The target is bacterial thioredoxin.

Target sequence: MATVEITDATFEKTVSNNGIVLVDFWATWCPPCKMFGPVFEASSDKNDDIVHAKIDTDANPGISAAAQVTSIPTLMAFRDGVLVFRQAGALPAKGLAEVVEAVRGLDMEAVKKDLAAQQN

Starting minibinder sequence: MSKFFKELLEEFKKIVRYAVEKGEDPSILRKIFKIVYLLGKKKGYSVEEKMELINFFYINLYDEVFENKKFAKYLLKVYGDFNELLYKEKKAQ

Predicted starting complex, target first:
Amino acid sequence: MATVEITDATFEKTVSNNGIVLVDFWATWCPPCKMFGPVFEASSDKNDDIVHAKIDTDANPGISAAAQVTSIPTLMAFRDGVLVFRQAGALPAKGLAEVVEAVRGLDMEAVKKDLAAQQN
Amino acid sequence: MSKFFKELLEEFKKIVRYAVEKGEDPSILRKIFKIVYLLGKKKGYSVEEKMELINFFYINLYDEVFENKKFAKYLLKVYGDFNELLYKEKKAQ
Repeated sequence: MATVEITDATFEKTVSNNGIVLVDFWATWCPPCKMFGPVFEASSDKNDDIVHAKIDTDANPGISAAAQVTSIPTLMAFRDGVLVFRQAGALPAKGLAEVVEAVRGLDMEAVKKDLAAQQN
Repeated sequence: MSKFFKELLEEFKKIVRYAVEKGEDPSILRKIFKIVYLLGKKKGYSVEEKMELINFFYINLYDEVFENKKFAKYLLKVYGDFNELLYKEKKAQ
């Protein structure tokens, strides 16, 4: 399955309307982003139940600023609309596979309880 | 990637492998990346070329530390710090 491009306008609905969404924040001038792209695409082929979204940070400064992206590439994972993982820098394939397995294994009731507790 | 940096990587792999095996402090990783960054700067590399250089060392050292959680966590931290530094350099242009 190919990756999908998202924008400032489509980001929220993409992460909210799907179970697990991985987001690759990237830019065309960024060499490690070019190295990570094939790793991310291969992950989308192995995990067709997970949305693999890419967002060009130069073209879409709104969500990149709101998400406080201060380096690229940055990988984010959303599950049930909740940001559950972020990592600055390109991951090798085995590092990305570990992230996927970790996100699949989350107890989302516990995660949501922990996030509510942090607000206090 | 230049022959100089490829040979330097092989020497740093040996240093990192030894440090992992002996349970030494992972702070050597920050020293390694600082050296790599400064060498790229001294050679007049662009932001993009310095990012490529930092990434080259990160990827090739990842396999040396992957099985050691302490070293792996610290490598990701150091890589992220230098990647962020370079991102800021790019935005200042």

All structures and binding outcomes described here are computed predictions, not measurements.

## Candidate 1: N83T

N83T is predicted to make the binder bind worse than its parent, the best design so far, which here is the starting sequence. On binder helix 4, N83 hydrogen-bonds to the backbone of target I72. Threonine bonds to target S71 instead. The shorter side chain probably cannot reach the original partner, and the replacement bond seems a poor trade.

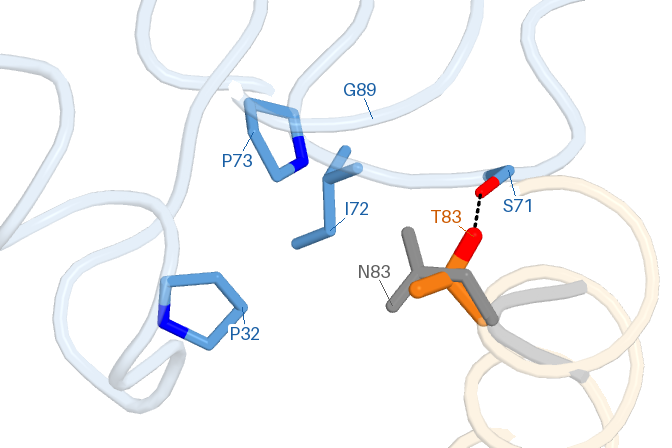
N83T near target S71, I72 and P73, with the old side chain in gray, the new one in orange and target residues in blue. Throughout, dashed lines are the polar contacts of just the one model drawn; the text follows the consensus of the predictions, so the two can differ.

## Candidate 2: F66E

Relative to the parent, F66E makes the modelled interaction weaker. The ring of F66, on binder helix 3, rests against target K94 and E98. Glutamate only grazes K94, and binder D63 loses its salt bridge to that lysine. An acid might look like a good partner for K94, but it gives up the ring's broad surface and may be repelled by E98.

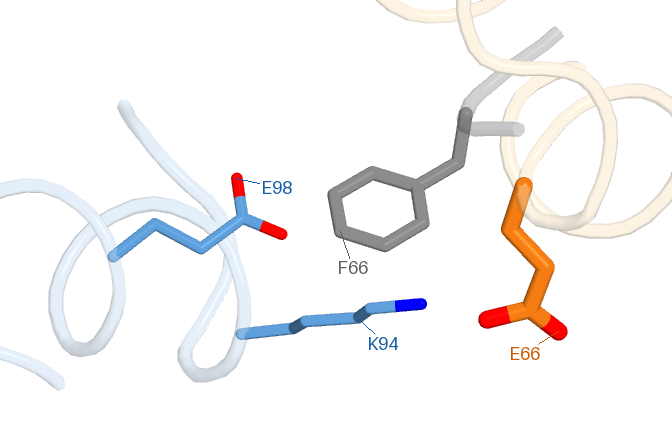
F66E beside target K94 and E98.

## Candidate 3: M51Y

Compared with the parent, M51Y produces looser predicted binding. M51, on binder helix 3, lies against target W29 and P32. Tyrosine keeps both, adds target P31 and hydrogen-bonds to the backbone of target I72, while binder E48 loses touch with W29. The new contacts look attractive and do not readily explain the decline.

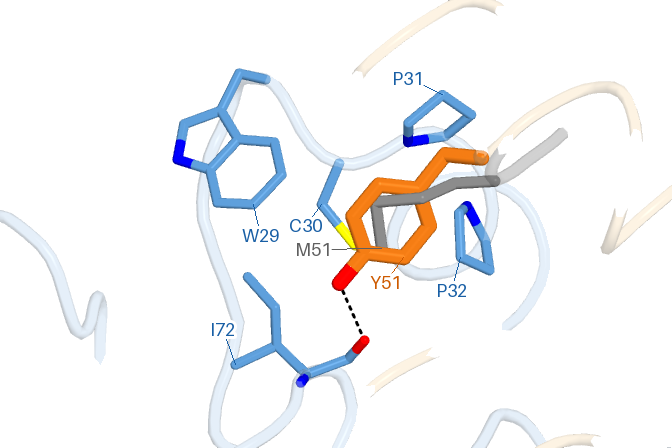
M51Y with target W29, P31, P32 and I72.

## Candidate 4: E52M/L76V

In the model, E52M/L76V appears to impair binding. On binder helix 3, methionine keeps the glutamate's contact with target P31 and reaches target M35, which binder I59 stops touching. On helix 4, valine meets target Q87 as leucine did, but binder Y79 loses its hydrogen bond to the backbone of target A90. Either substitution, or both, could be responsible.

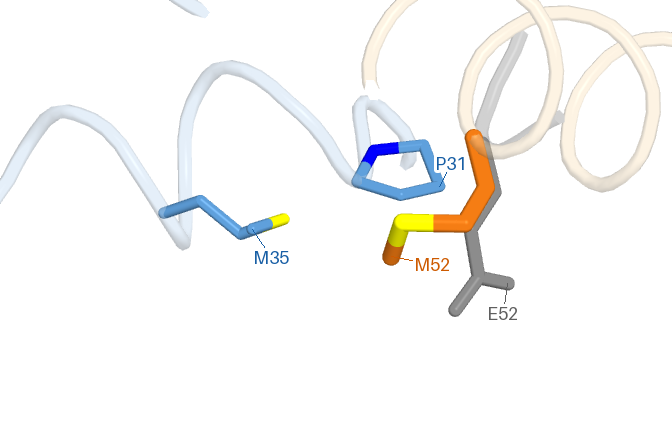
E52M next to target P31 and M35.

## Candidate 5: M51I

Once M51I is made, the predicted interaction is severely undermined. The parent's methionine contacts target W29 and P32, whereas the isoleucine candidate cannot be placed reliably on the target. Both residues are hydrophobic, so shape is the likely issue: isoleucine branches close to the backbone and has less reach.

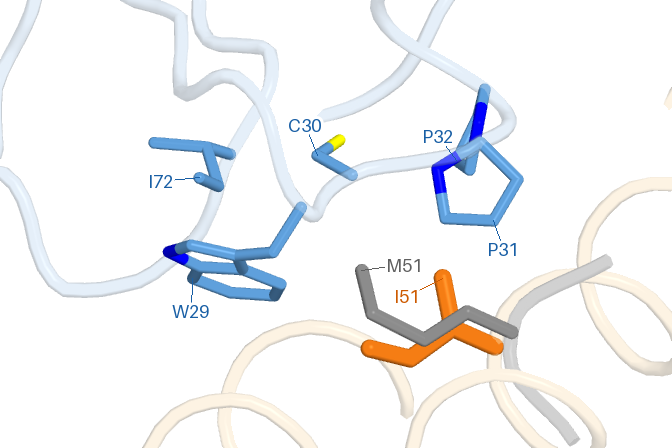
M51I near target W29, C30, P31 and P32.

## Candidate 6: D63Q

Per the model, D63Q probably lowers affinity a great deal. D63, on binder helix 3, forms a salt bridge with target K94. Glutamine is longer and neutral, so it cannot reproduce that charge pairing. This is a plausible cause, although there is no trustworthy bound structure in which to check it.

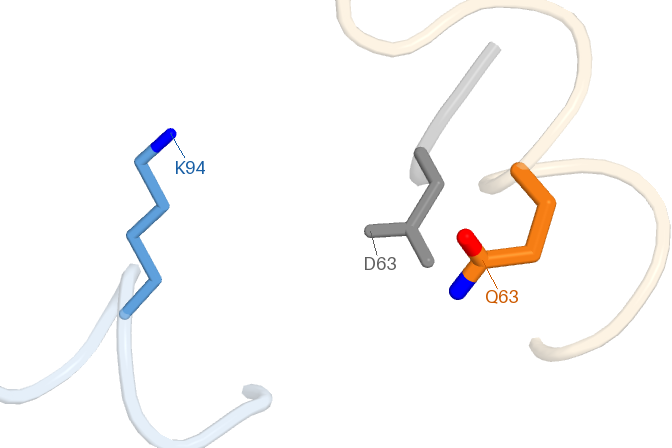
D63Q and target K94.

## Candidate 7: E52K

E52K is expected to make the binder bind far worse. Binder E52 sits against target P31, and with lysine there, no convincing complex emerges. Reversing the charge may upset the electrostatics at the interface or within the binder, but the proline contact alone does not explain so large an effect.

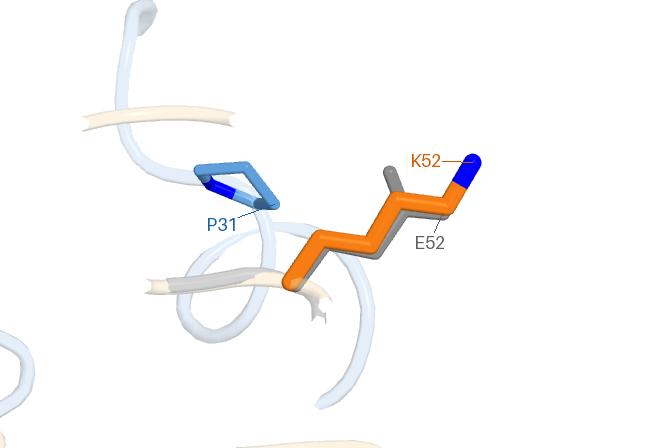
E52K beside target P31.

## Candidate 8: N83R

Relative to the parent, N83R makes the computed interaction much weaker. The binding geometry becomes uncertain, so arginine's contacts are unknown. It is probably too long for the spot where binder N83 meets the backbone of target I72. Together with the threonine result, this suggests a site suited to asparagine's particular length and hydrogen-bonding groups.

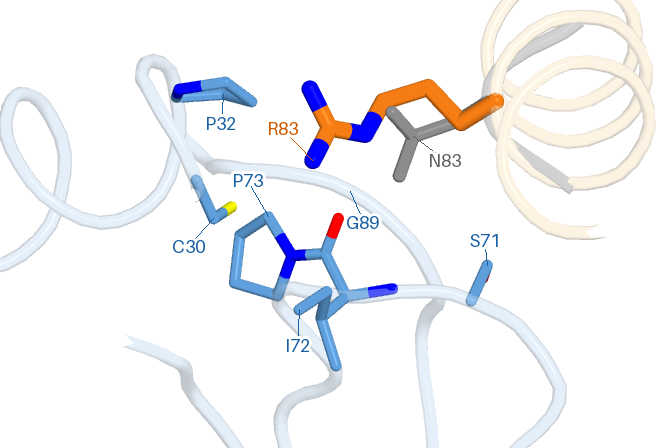
N83R laid onto the parent's pose, near target P32, S71, I72 and P73.

## Candidate 9: E48H

E48H produces looser modelled binding than the parent shows. On binder helix 3, E48 touches target W29 and P31, while histidine keeps only P31. The flexible glutamate may lie along the tryptophan more easily than the compact histidine ring can.

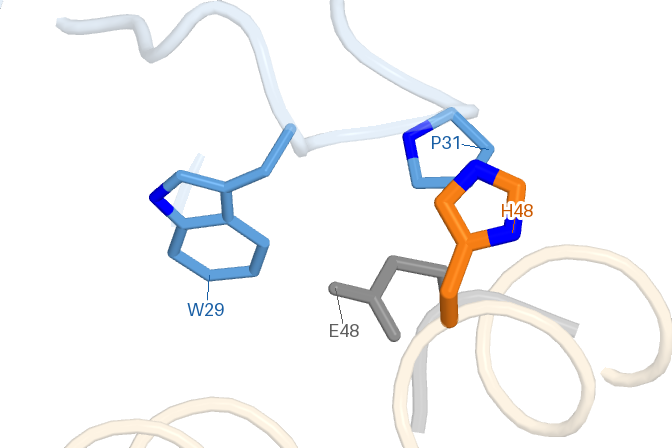
E48H with target W29 and P31.

## Candidate 10: Y62R

Y62R appears to impair predicted binding badly. Y62, on binder helix 3, covers target P92 and K94, and the arginine candidate has no dependable placement. Aromatic rings generally sit well against proline. Arginine removes that ring and would bring a positive charge close to K94, and both changes may contribute.

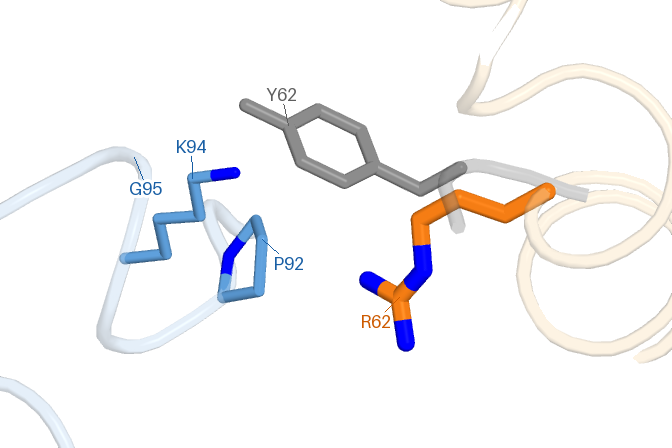
Y62R near target P92, K94 and G95.

## Candidate 11: K90A

With K90A in place, the modelled interaction is weakened. K90, on binder helix 4, leans on target W29. Alanine still touches that tryptophan, but binder E48 no longer does. Lysine's long hydrocarbon stem probably covers the ring better than a methyl group, a reminder that charged residues also supply packing surface.

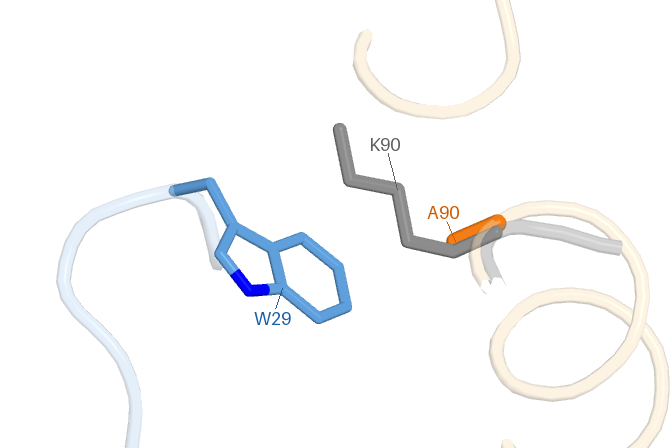
K90A next to target W29.

## Candidate 12: Y87Q/K91H

According to the model, Y87Q/K91H probably lowers affinity sharply. On the parent's helix 4, Y87 nestles among target W29, T70, S71 and I72, while binder K91 forms a salt bridge with target D58. The candidate gives up an aromatic ring and a dependable positive charge, and its position on the target is unresolved. The two effects cannot be separated here.

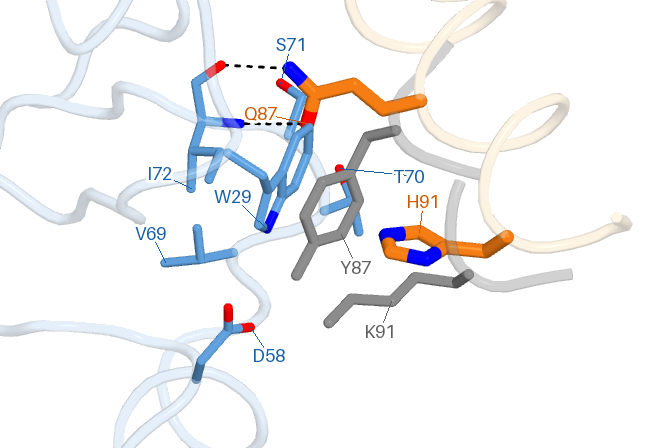
Y87Q/K91H with target W29, D58, T70, S71 and I72.

## Candidate 13: M51W/F56W

M51W/F56W is predicted to make the binder bind better. Where methionine touched target W29 and P32, binder W51 spreads across W29, C30, P31 and P32. Binder position 56, also on helix 3, has no steady target contact before or after.

The surroundings adjust too. Binder E48 leaves target W29 and P31, binder K91 comes against W29, and binder E84 trades its hydrogen bond to target T70 for contact with S71. A broad indole ring plausibly suits this nonpolar patch, though an indirect contribution from W56 cannot be excluded. Both substitutions carry forward in the new parent.

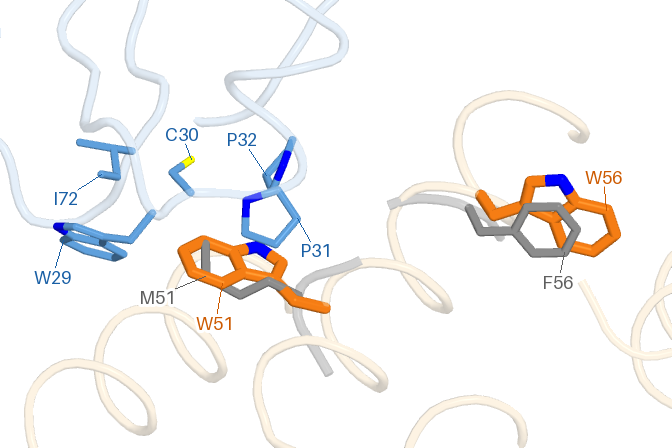
M51W/F56W with target W29, C30, P31 and P32.

## Candidate 14: W51Y

Relative to the new parent, W51Y makes the predicted interaction far weaker. Tyrosine loses target C30 and again hydrogen-bonds to the backbone of target I72, while binder N83 loses its own bond there. Binder E84 leaves target S71, and binder K91 swaps target W29 for a salt bridge with D58.

Since W56 is still present, this comparison shows that the tryptophan at binder position 51 matters. Tyrosine has now trailed both methionine and tryptophan, which suggests that nonpolar fit counts for more here than simply having a ring.

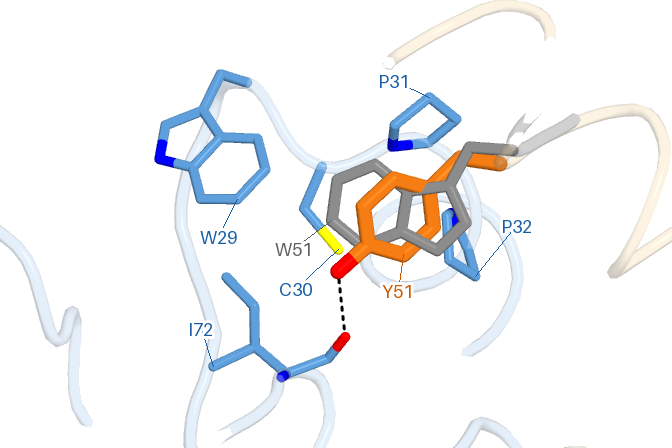
W51Y near target W29, C30, P31, P32 and I72.

## Candidate 15: F66D/N83V

Compared with the parent, F66D/N83V produces much looser computed binding, with no credible bound arrangement. Aspartate puts an acid where binder F66 lay against target K94 and E98. Valine's side chain cannot make the hydrogen bond from binder N83 to target I72. Both positions were sensitive on their own, so either change could contribute.

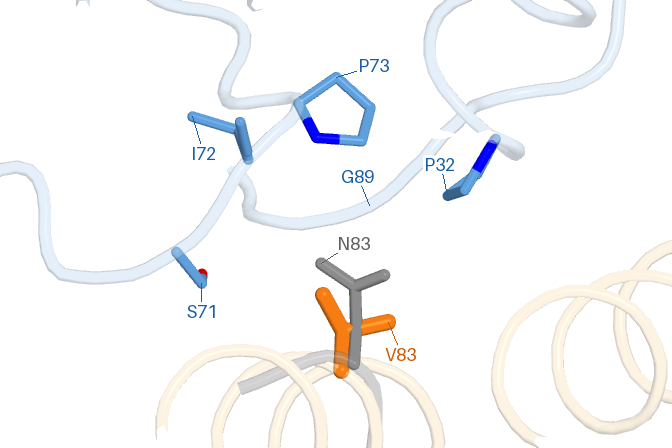
N83V beside target S71, I72 and P73.

## Candidate 16: Y87S

In the prediction, Y87S appears to impair binding severely. Binder Y87 spans target W29 and the loop from T70 to I72, but serine reaches only S71. Binder Y79 also loses its hydrogen bond to the backbone of target A90. Serine still offers a hydroxyl, so the bulk and reach of the ring are probably what is missing.

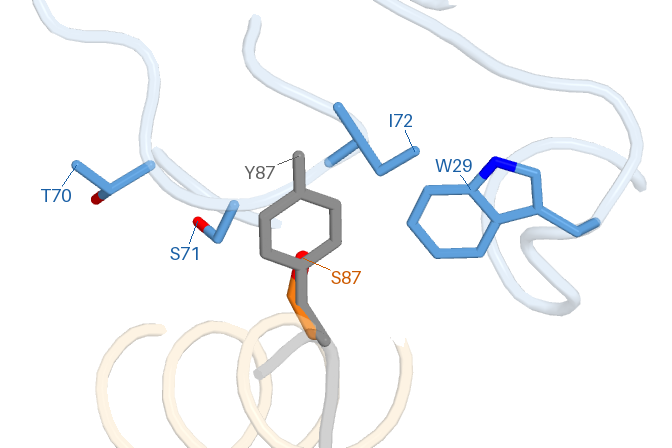
Y87S with target W29, T70, S71 and I72.

## Candidate 17: E84L

Once E84L is made, the modelled interaction is greatly weakened. E84, on binder helix 4, touches target S71, and leucine does the same, so the contacts do not explain the drop. One possibility is that a greasy side chain is poorly suited to the polar surroundings of target T70 and S71.

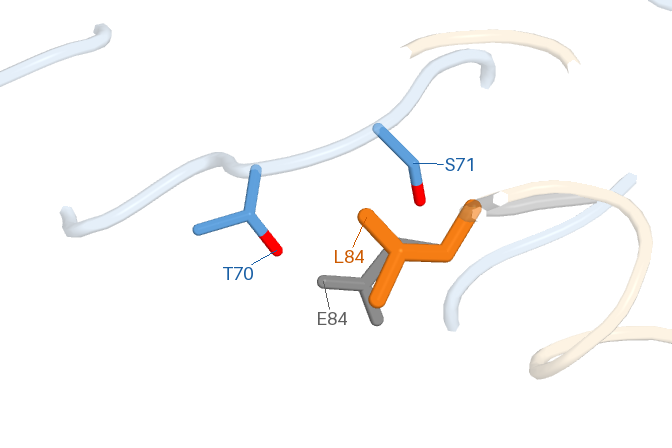
E84L next to target T70 and S71.

## Candidate 18: N55T

Per the model, N55T probably boosts affinity. On binder helix 3, asparagine and threonine both rest against target P32. Elsewhere, binder Y79 loses both its hydrogen bond and its packing with target A90, so the contacts offer no clear reason for the gain. Threonine's methyl group may simply suit the nonpolar proline better than an amide does. N55T joins the parent.

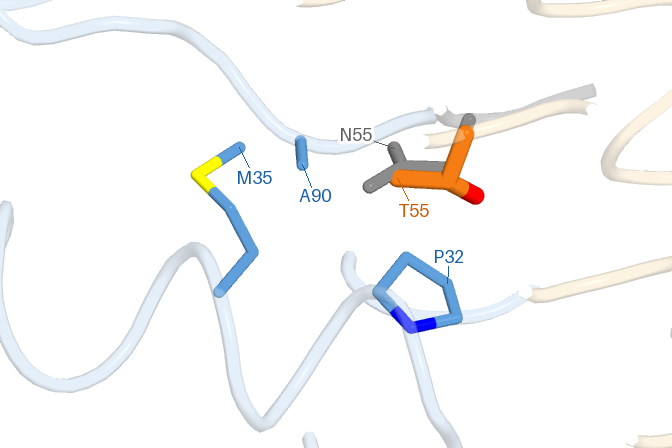
N55T near target P32, M35 and A90.

## Candidate 19: A72K

A72K is expected to make the binder bind better. A72, on binder helix 4, makes no lasting contact with the target, whereas lysine reaches target E98 and forms a salt bridge. Binder Y62 also gains contact with target G95. The longer, positive side chain seems to extend the interface to an acid that had no salt bridge with the binder, and the substitution is kept.

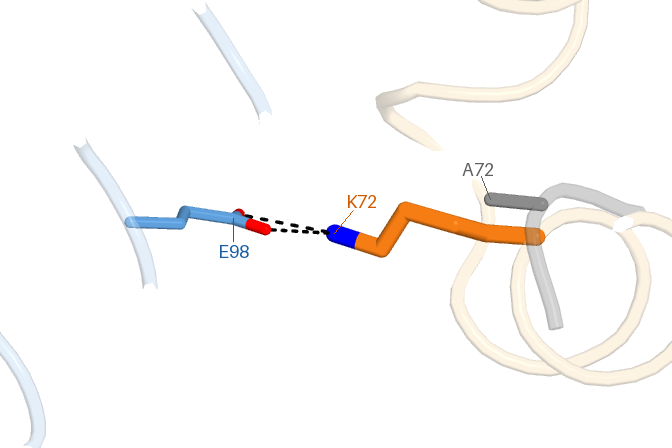
A72K and target E98.

## The resulting design

The best design overall is candidate 19, which carries M51W/N55T/F56W/A72K and is predicted to bind far better than the starting minibinder.

Final sequence: MSKFFKELLEEFKKIVRYAVEKGEDPSILRKIFKIVYLLGKKKGYSVEEKWELITWFYINLYDEVFENKKFKKYLLKVYGDFNELLYKEKKAQ

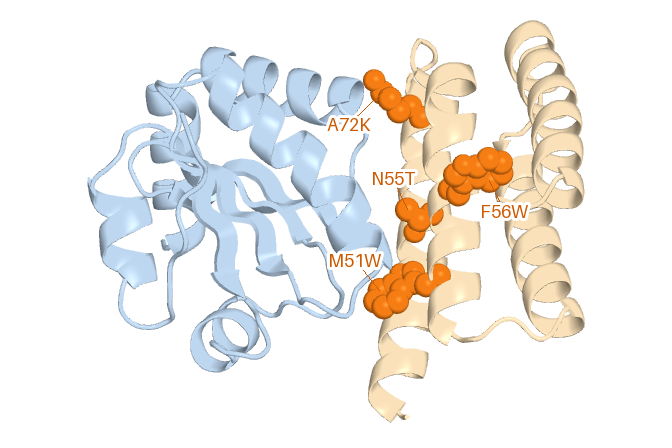
The final complex, with the target in pale blue, the binder in pale orange and the side chains that differ from the start as orange spheres.

## What this target wants from a binder

The predictions favor broad, mostly nonpolar coverage of the target stretch from W29 to P32. Tryptophan at binder position 51, introduced alongside W56, does best there, while tyrosine and isoleucine do poorly. Threonine is preferred to asparagine at binder position 55. From helix 4, the binder benefits from the large ring of Y87, which links target W29 to the loop around S71, and from a long side chain at position 90.

Around target P92, K94 and E98, the predictions favor aromatic rings alongside complementary charges. Binder Y62 and F66 supply the rings, binder D63 pairs with target K94, and binder K72 pairs with target E98. The target's exposed backbone offers further anchors: I72 for binder N83, where asparagine beats each alternative tried, and A90 for binder Y58, which was never varied.

The changes to avoid in the binder are replacing interface aromatics with small or charged residues, neutralizing D63, reversing the charge of E52 and putting leucine in place of E84. An extra hydrogen bond is not enough reason to keep a substitution either, since tyrosine at position 51 gains one and still lowers predicted affinity.